User: Which surface does this nanobody cover on its target, a THAP-type domain-containing protein from the TACK group?

Target: MGKISKGVTCSIKDCNEQAVRSISREEFEKSKSGLALKEDVKGRVYLCKKHYNEYKKAYRKNVWSLERFSR

Starting nanobody: QVQLVESGGGLVQPGGSLRLSCAASGISIYDNSIGWYRQAPGKQRELVARSYDEGETFYADSVKGRFTISRDNDKSTVYLQMNSLKPEDTAVYYCNIRYFDDDIGGARESWGQGTQVTVSS

The two are predicted to dock like this:
């Protein structure tokens, strides 16, 4: 699910904000955001508002913009 | 729940014009990237034009100067004005939207069913 129960903390290393969204680790890693995950993260990545917005921005840049360079 | 419906295809002579429409439902197009792709017989589907969420547009080299993508956010509709059509433009044209699904999380794409454009004398 993309919605989060209260008390779930952002999966980004050194971040203690409340998570507002979750995505699969595979989807997170596709974005190539450069954000480091906490060591205990498994198949789901939990993101606070700030880091979810960073993930989306990276995904747009690194995954969805590539067609402009491929011919 | 997101649906795209293309229209405006047809048979046209070389040098003619067509305007394709893509009506979106179940989602606002305001902050989303929407594009037109085409697939000719025996070829891979290719990007023709895309209107990005930040306002930039992209066109394939084969259509630059002849095709114009535009949008009407109030009608949730994207258009492809195709001028100076050539037989090589014959294809099924598909609309595509890219969005983030806040309910299930992550990046998504949706495609329309396509509209046929045939350029023949």
């Amino acid at each position: 699910m993309g919605k989060i129960s209260k008390g779930v903390t952002c999966s980004i290393k050194d971040c203690n904000e409340q998570a507002v969204r979750s995505i699969s680790r595979e989807e997170f890693e596709k974005s190539k955001s450069g954000l480091a995950l906490k060591e205990d993260v498994k198949g789901r990545v939990y993101l606070c508002k700030k880091h979810y917005n960073e993930y989306k921005k990276a995904y747009r840049k690194n995954v969805w913009s590539l067609e402009r360079f491929s011919r | 729940q997101v649906q795209l419906v293309e229209s405006g295809g047809g048979l046209v002579q070389p040098g003619g014009s067509l305007r394709l429409s893509c009506a979106a439902s179940g989602i606002s197009i305001y902050d989303n990237s929407i594009g037109w792709y085409r697939q000719a017989p025996g070829k891979q589907r290719e990007l023709v034009a895309r209107s990005y969420d930040e306002g930039e547009t992209f066109y394939a080299d084969s259509v630059k100067g002849r095709f114009t993508i535009s949008r009407d956010n109030d009608k949730s509709t994207v258009y492809l004005q195709m001028n100076s059509l050539k037989p090589e433009d014959t294809a099924v044209y598909y609309c595509n939207i890219r969005y983030f699904d806040d309910d299930i999380g992550g990046a998504r794409e949706s495609w329309g069913q396509g509209t046929q454009v045939t350029v023949s004398s």

Expert: A largely helical face near the C-terminus. The binder's CDR3 lies across target Tyr55, Lys56, Tyr59, Arg60 and Trp64, while CDR2 forms salt bridges with target Arg60, Glu67 and Arg68. Numbering is sequential along each chain, not by antibody convention. Every structure and outcome here is computed rather than measured.

User: What do D102R and R108I, both in CDR3, do to the interaction?

Expert: Nothing notable; predicted binding holds. Binder Asp102 hydrogen-bonds to target Tyr52, whereas arginine only grazes target Met1 and Arg21. Position 108 skims target Trp64 either way. The parent sequence stays.

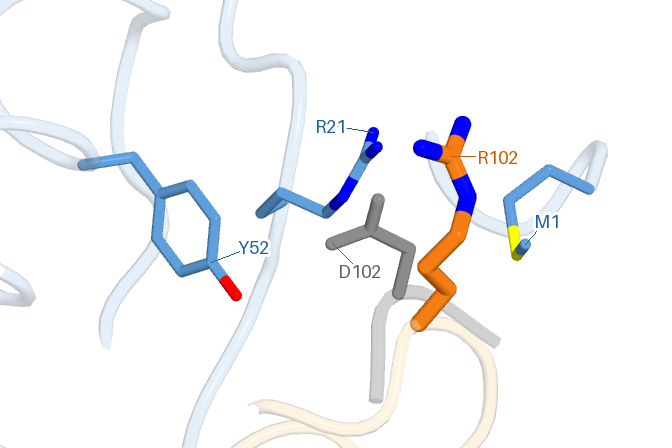
D102R beside target Met1, Arg21 and Tyr52, with the old side chain gray, the new one orange and target residues blue. Throughout, dashed lines are the polar contacts of just the one model drawn; only those that persist from model to model count as bonds in the text.

User: Is the binder improved by D53Y in CDR2 with R98V and I104N in CDR3?

Expert: It appears so in the prediction, and this candidate becomes the parent sequence. Binder Tyr53 packs against target Arg60, replacing a salt bridge. Binder Val98 gives up arginine's bridge to target Glu67 and its backbone hydrogen bond to Trp64, resting against Trp64 and Phe69. Position 104 remains peripheral. Framework Tyr37 and Leu47 also reach target Phe69 as other Glu67 contacts fade. Nonpolar packing may suit this aromatic patch, though no edit is isolated.

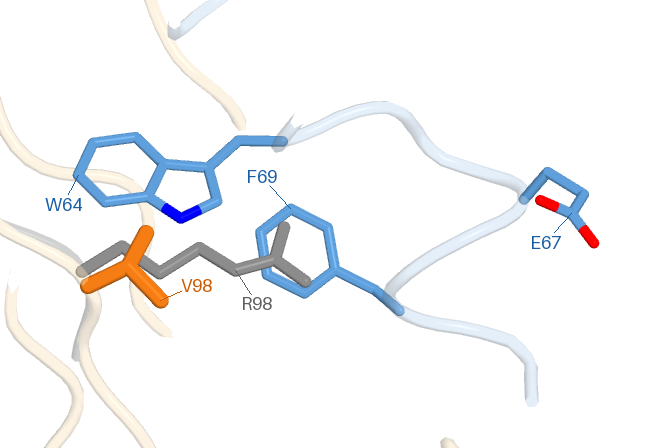
R98V with target Trp64, Glu67 and Phe69.

User: Could F100I, D102A and G105F in CDR3 boost affinity?

Expert: No, predicted binding falls sharply, with no reliable pose. In the parent sequence, Phe100 nestles among target Tyr55, Lys56, Tyr59, Arg60 and Trp64, and Asp102 bonds to target Arg21, Tyr52 and Lys56. The smaller replacements may cover less, while Phe105 adds bulk near target Ile23.

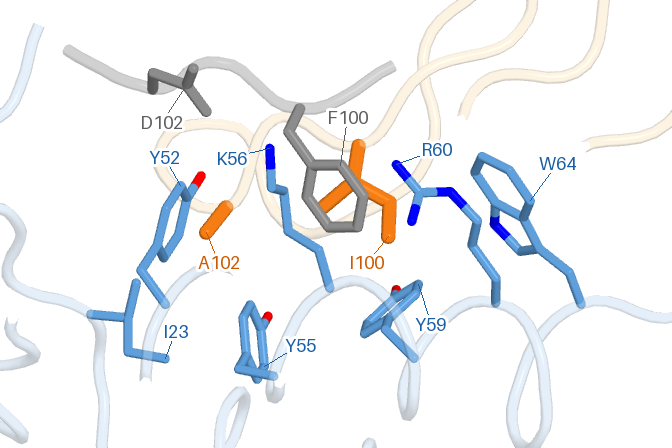
F100I and D102A with target Tyr52, Lys56, Tyr59 and Trp64.

User: Is binding increased, decreased or unchanged by R50K in CDR2 with D102I?

Expert: Greatly decreased in the model, which finds no convincing placement. Binder Arg50 lies against target Phe69, and lysine lacks its flat guanidinium group. Isoleucine cannot keep Asp102's salt bridge to target Lys56. Either could matter.

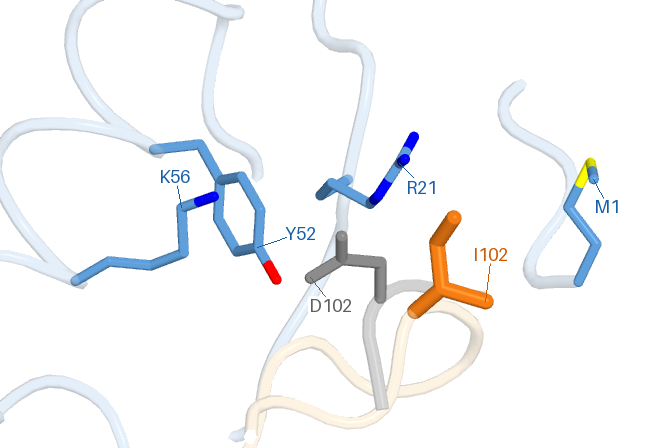
D102I with target Arg21, Tyr52 and Lys56.

User: What do V98F and F100D do?

Expert: They loosen the predicted interaction severely, leaving the pose uncertain. Aspartate puts a charge where the binder's ring meets target Tyr59 and Trp64, and phenylalanine may crowd valine's place beside Trp64 and Phe69.

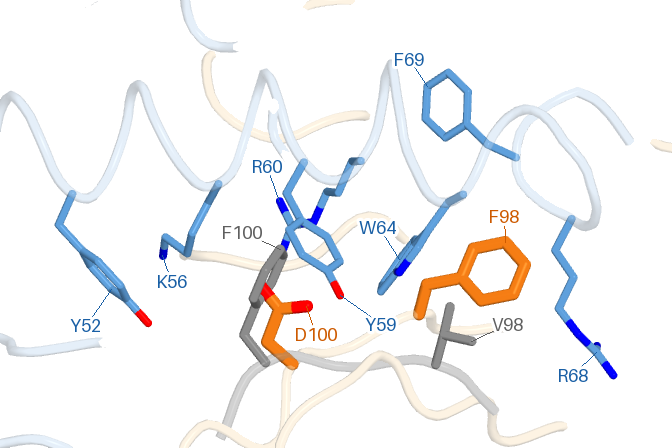
F100D and V98F with target Tyr59, Trp64 and Phe69.

User: Do Y99T and N104G in CDR3 improve it?

Expert: It appears not; predicted binding is far worse, without a dependable pose. Binder Tyr99 only brushes target Trp64, and binder Asn104 target Gly2 and Ser22, so contacts don't explain this.

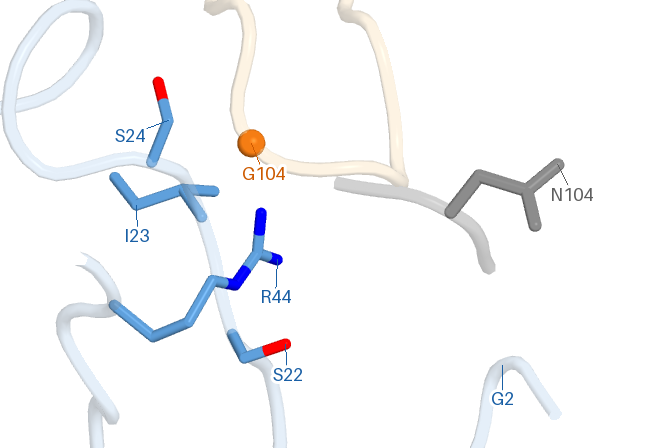
N104G, overlaid on the parent's pose, near target Gly2 and Ser22.

User: Could V98L and E109W in CDR3 strengthen binding?

Expert: No, it is expected to drop steeply. Binder Leu98 still meets target Trp64 and Phe69, but Trp109 trades a salt bridge with target Arg68 for packing on Phe69. The pose shifts: binder Asp31 reaches target Arg60, while binder Tyr37 and Leu47 stop packing against Phe69, perhaps displaced by the added bulk.

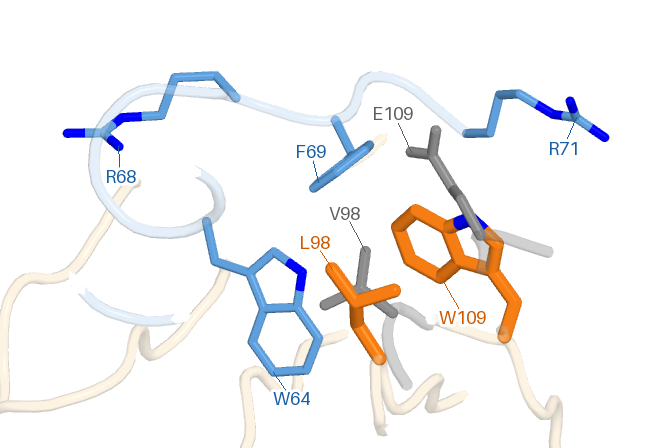
V98L and E109W with target Trp64, Arg68 and Phe69.

User: How would you classify F100K with D103M?

Expert: Predicted binding is much decreased, and no pose is trustworthy. Lysine replaces the binder's ring with a positive charge beside target Lys56 and Arg60, plausibly repelling them. Binder Asp103 has only glancing contacts to lose.

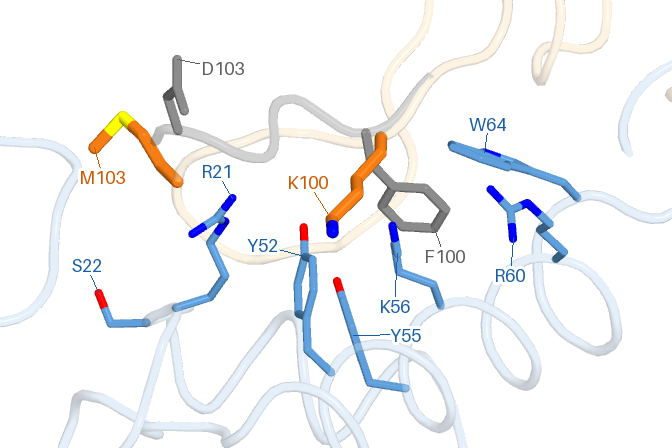
F100K and D103M, overlaid on the parent's pose, with target Arg21, Lys56, Arg60 and Trp64.

User: What happens with V98F and D102W?

Expert: The modelled interaction loosens greatly. Binder Phe98 keeps target Trp64 but loses Phe69. Binder Trp102 keeps target Arg21 but loses Tyr52 and Lys56. Backbone hydrogen bonds appear elsewhere, yet binder Tyr37's bond to target Phe69 and Glu109's bridge to target Arg68 go.

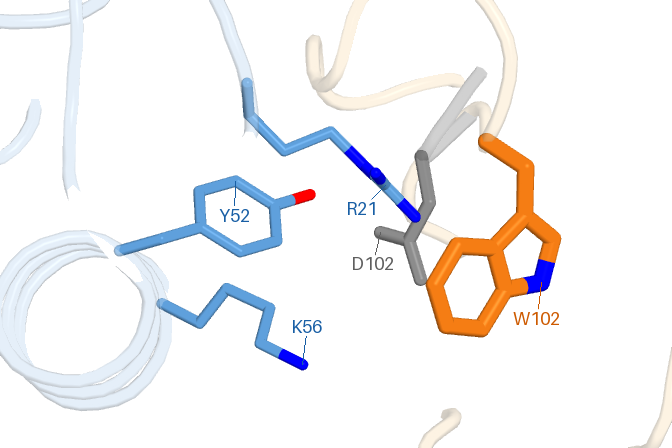
D102W with target Arg21, Tyr52 and Lys56.

User: Is the binder improved by D102Y and A107V?

Expert: Apparently not; predicted binding worsens markedly, with no credible pose. Tyrosine removes the charge pairing with target Lys56. Binder Ala107, in CDR3, sits against target Tyr59 and Trp64, where branched valine may not fit.

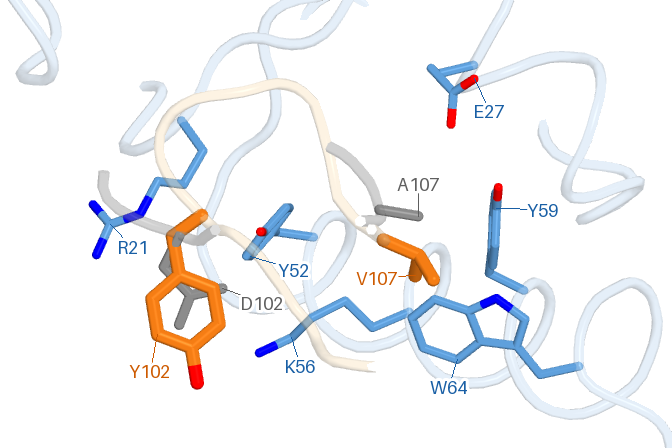
D102Y and A107V, overlaid on the parent's pose, with target Lys56, Tyr59 and Trp64.

User: Could D102G and G106S boost affinity?

Expert: Yes, the prediction favors this candidate, which becomes the parent sequence. Binder Gly102 keeps the backbone hydrogen bond to target Arg21 while shedding aspartate's side-chain contacts, and binder Gly105 gains a backbone bond to target Tyr52. Ser106 makes no lasting contact, and binder Phe100 leaves target Tyr55. Glycine may let the loop settle differently, but the two edits share the result.

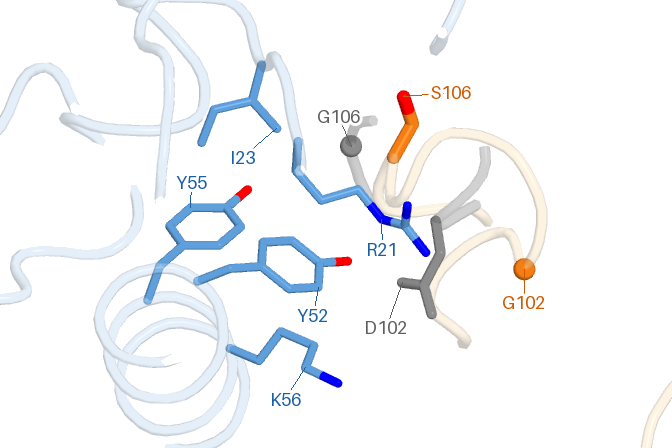
D102G and G106S with target Arg21, Ile23 and Tyr52.

User: How would you classify E56W in CDR2 with G102Y?

Expert: Strongly decreased, by prediction, with the pose unresolved. Binder Glu56 only skims target Leu66. Tyrosine restricts the backbone that bonds to target Arg21, though the bulky tryptophan could equally be responsible.

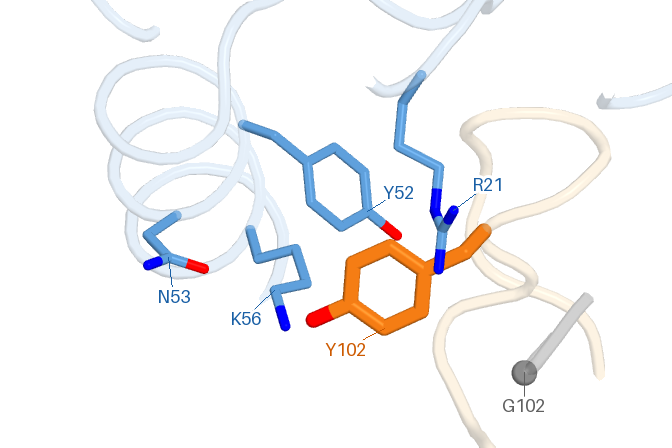
G102Y, overlaid on the parent's pose, with target Arg21, Tyr52 and Lys56.

User: What do Y52G and G55D, both in CDR2, do?

Expert: They tighten the predicted interaction, giving a new parent sequence. Binder Tyr52 hydrogen-bonds to the backbone of target Arg60, Trp64 and Ser65 and packs against Leu66 and Phe69, among others; glycine merely brushes Leu66. Asp55 has no stable contact. Binder Arg50 now packs against target Leu66, while binder Ser33 and Tyr37 lose contacts with Phe69. These changes don't readily explain the gain.

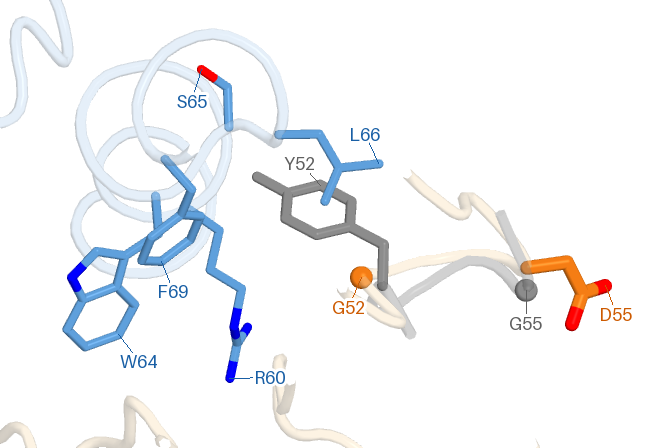
Y52G and G55D with target Trp64, Ser65, Leu66 and Phe69.

User: Do G52Y and Y99D improve it?

Expert: It appears not; computed binding is far weaker, with no settled pose. Tyrosine returns near target Leu66, and aspartate replaces a ring grazing target Trp64. Earlier parent sequences accommodate binder Tyr52, so suspicion leans toward losing Tyr99, which might support CDR3.

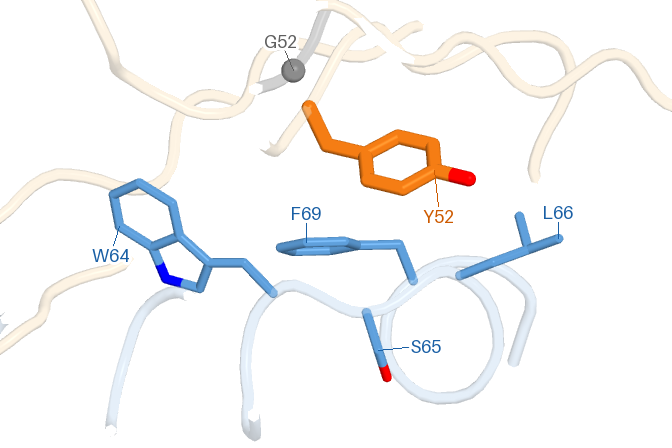
G52Y with target Trp64, Leu66 and Phe69.

User: Could S33G in CDR1 with A107Y strengthen binding?

Expert: No, a large loss is predicted, and the placement is unreliable. Binder Ser33 hardly reaches target Phe69. Tyrosine probably overfills alanine's space against target Tyr59 and Trp64, consistent with the valine candidate.

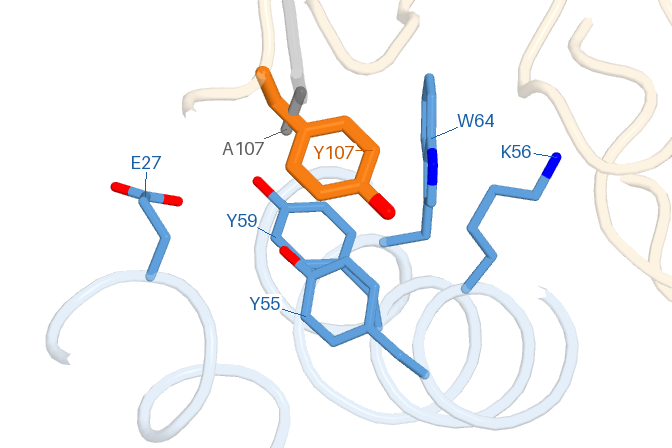
A107Y with target Tyr55, Tyr59 and Trp64.

User: Is binding increased, decreased or unchanged by G52N with F100E?

Expert: Heavily decreased in the model, with no firm pose. Asparagine adds a polar group near target Leu66. Glutamate could in principle pair with target Lys56 or Arg60, but it sacrifices the ring's packing against Tyr59 and Trp64.

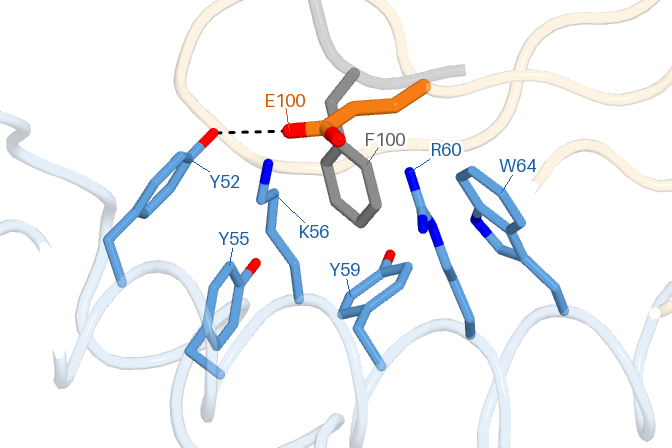
F100E with target Lys56, Tyr59, Arg60 and Trp64.

User: What do G52Y, V98R and F100I do?

Expert: They loosen the predicted interaction drastically, and no clear pose emerges. Binder Tyr52 and Arg98 both occur in the starting complex, which points tentatively to Phe100: isoleucine may not span the surface from target Lys56 to Trp64.

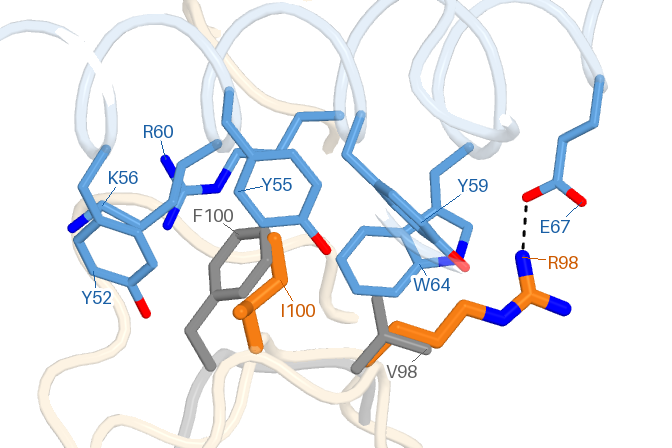
F100I and V98R with target Tyr59, Trp64 and Glu67.

User: Is the binder improved by G52F and F58L in CDR2?

Expert: It appears not; predicted binding is much worse, without a secure pose. Binder Phe58 covers target Leu66 and Ser70. Leucine offers less surface there, while a ring at 52 could crowd Leu66.

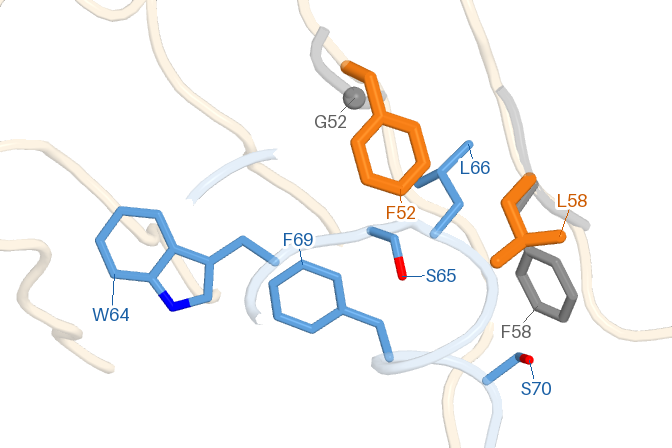
F58L and G52F, overlaid on the parent's pose, with target Leu66, Phe69 and Ser70.

User: Which design is best overall, and what does this target want?

Expert: The best carries Y52G, D53Y, G55D, R98V, D102G, I104N and G106S. It is predicted to bind far better than the start, with a confidently modelled interface.

Final nanobody: QVQLVESGGGLVQPGGSLRLSCAASGISIYDNSIGWYRQAPGKQRELVARSGYEDETFYADSVKGRFTISRDNDKSTVYLQMNSLKPEDTAVYYCNIVYFDGDNGSARESWGQGTQVTVSS

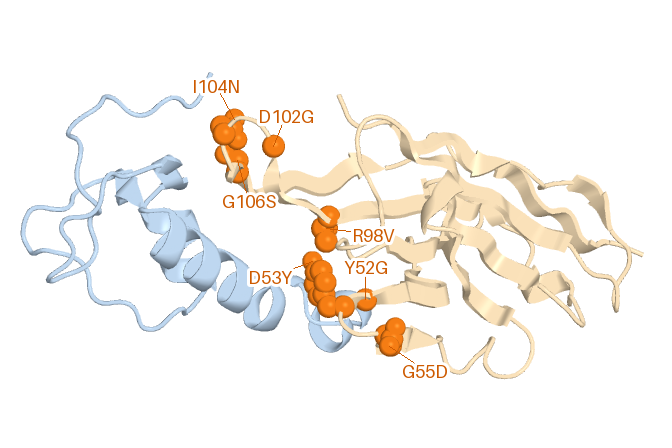
The final complex, target pale blue and binder pale orange, with side chains that differ from the start as orange spheres.

The predictions favor packing over salt bridges on the target's helical face. On the binder, that means aromatic Phe100 against target Lys56, Tyr59, Arg60 and Trp64; compact Val98 against Trp64 and Phe69; and small Ala107 against Tyr59 and Trp64. Binder Tyr53 covers target Arg60 and Trp64, while binder Leu47, Arg50, Glu56 and Phe58 together cover target Leu66, Phe69 and Ser70. Binder glycines 102 and 105 supply backbone hydrogen bonds to target Arg21 and Tyr52, and glycine is also favored at binder position 52.

They disfavor charged or aliphatic replacements for Phe100, extra bulk at 98 or 107, large hydrophobic residues at 102, and replacing Tyr99. Because every candidate combines edits, each single-position preference remains an inference.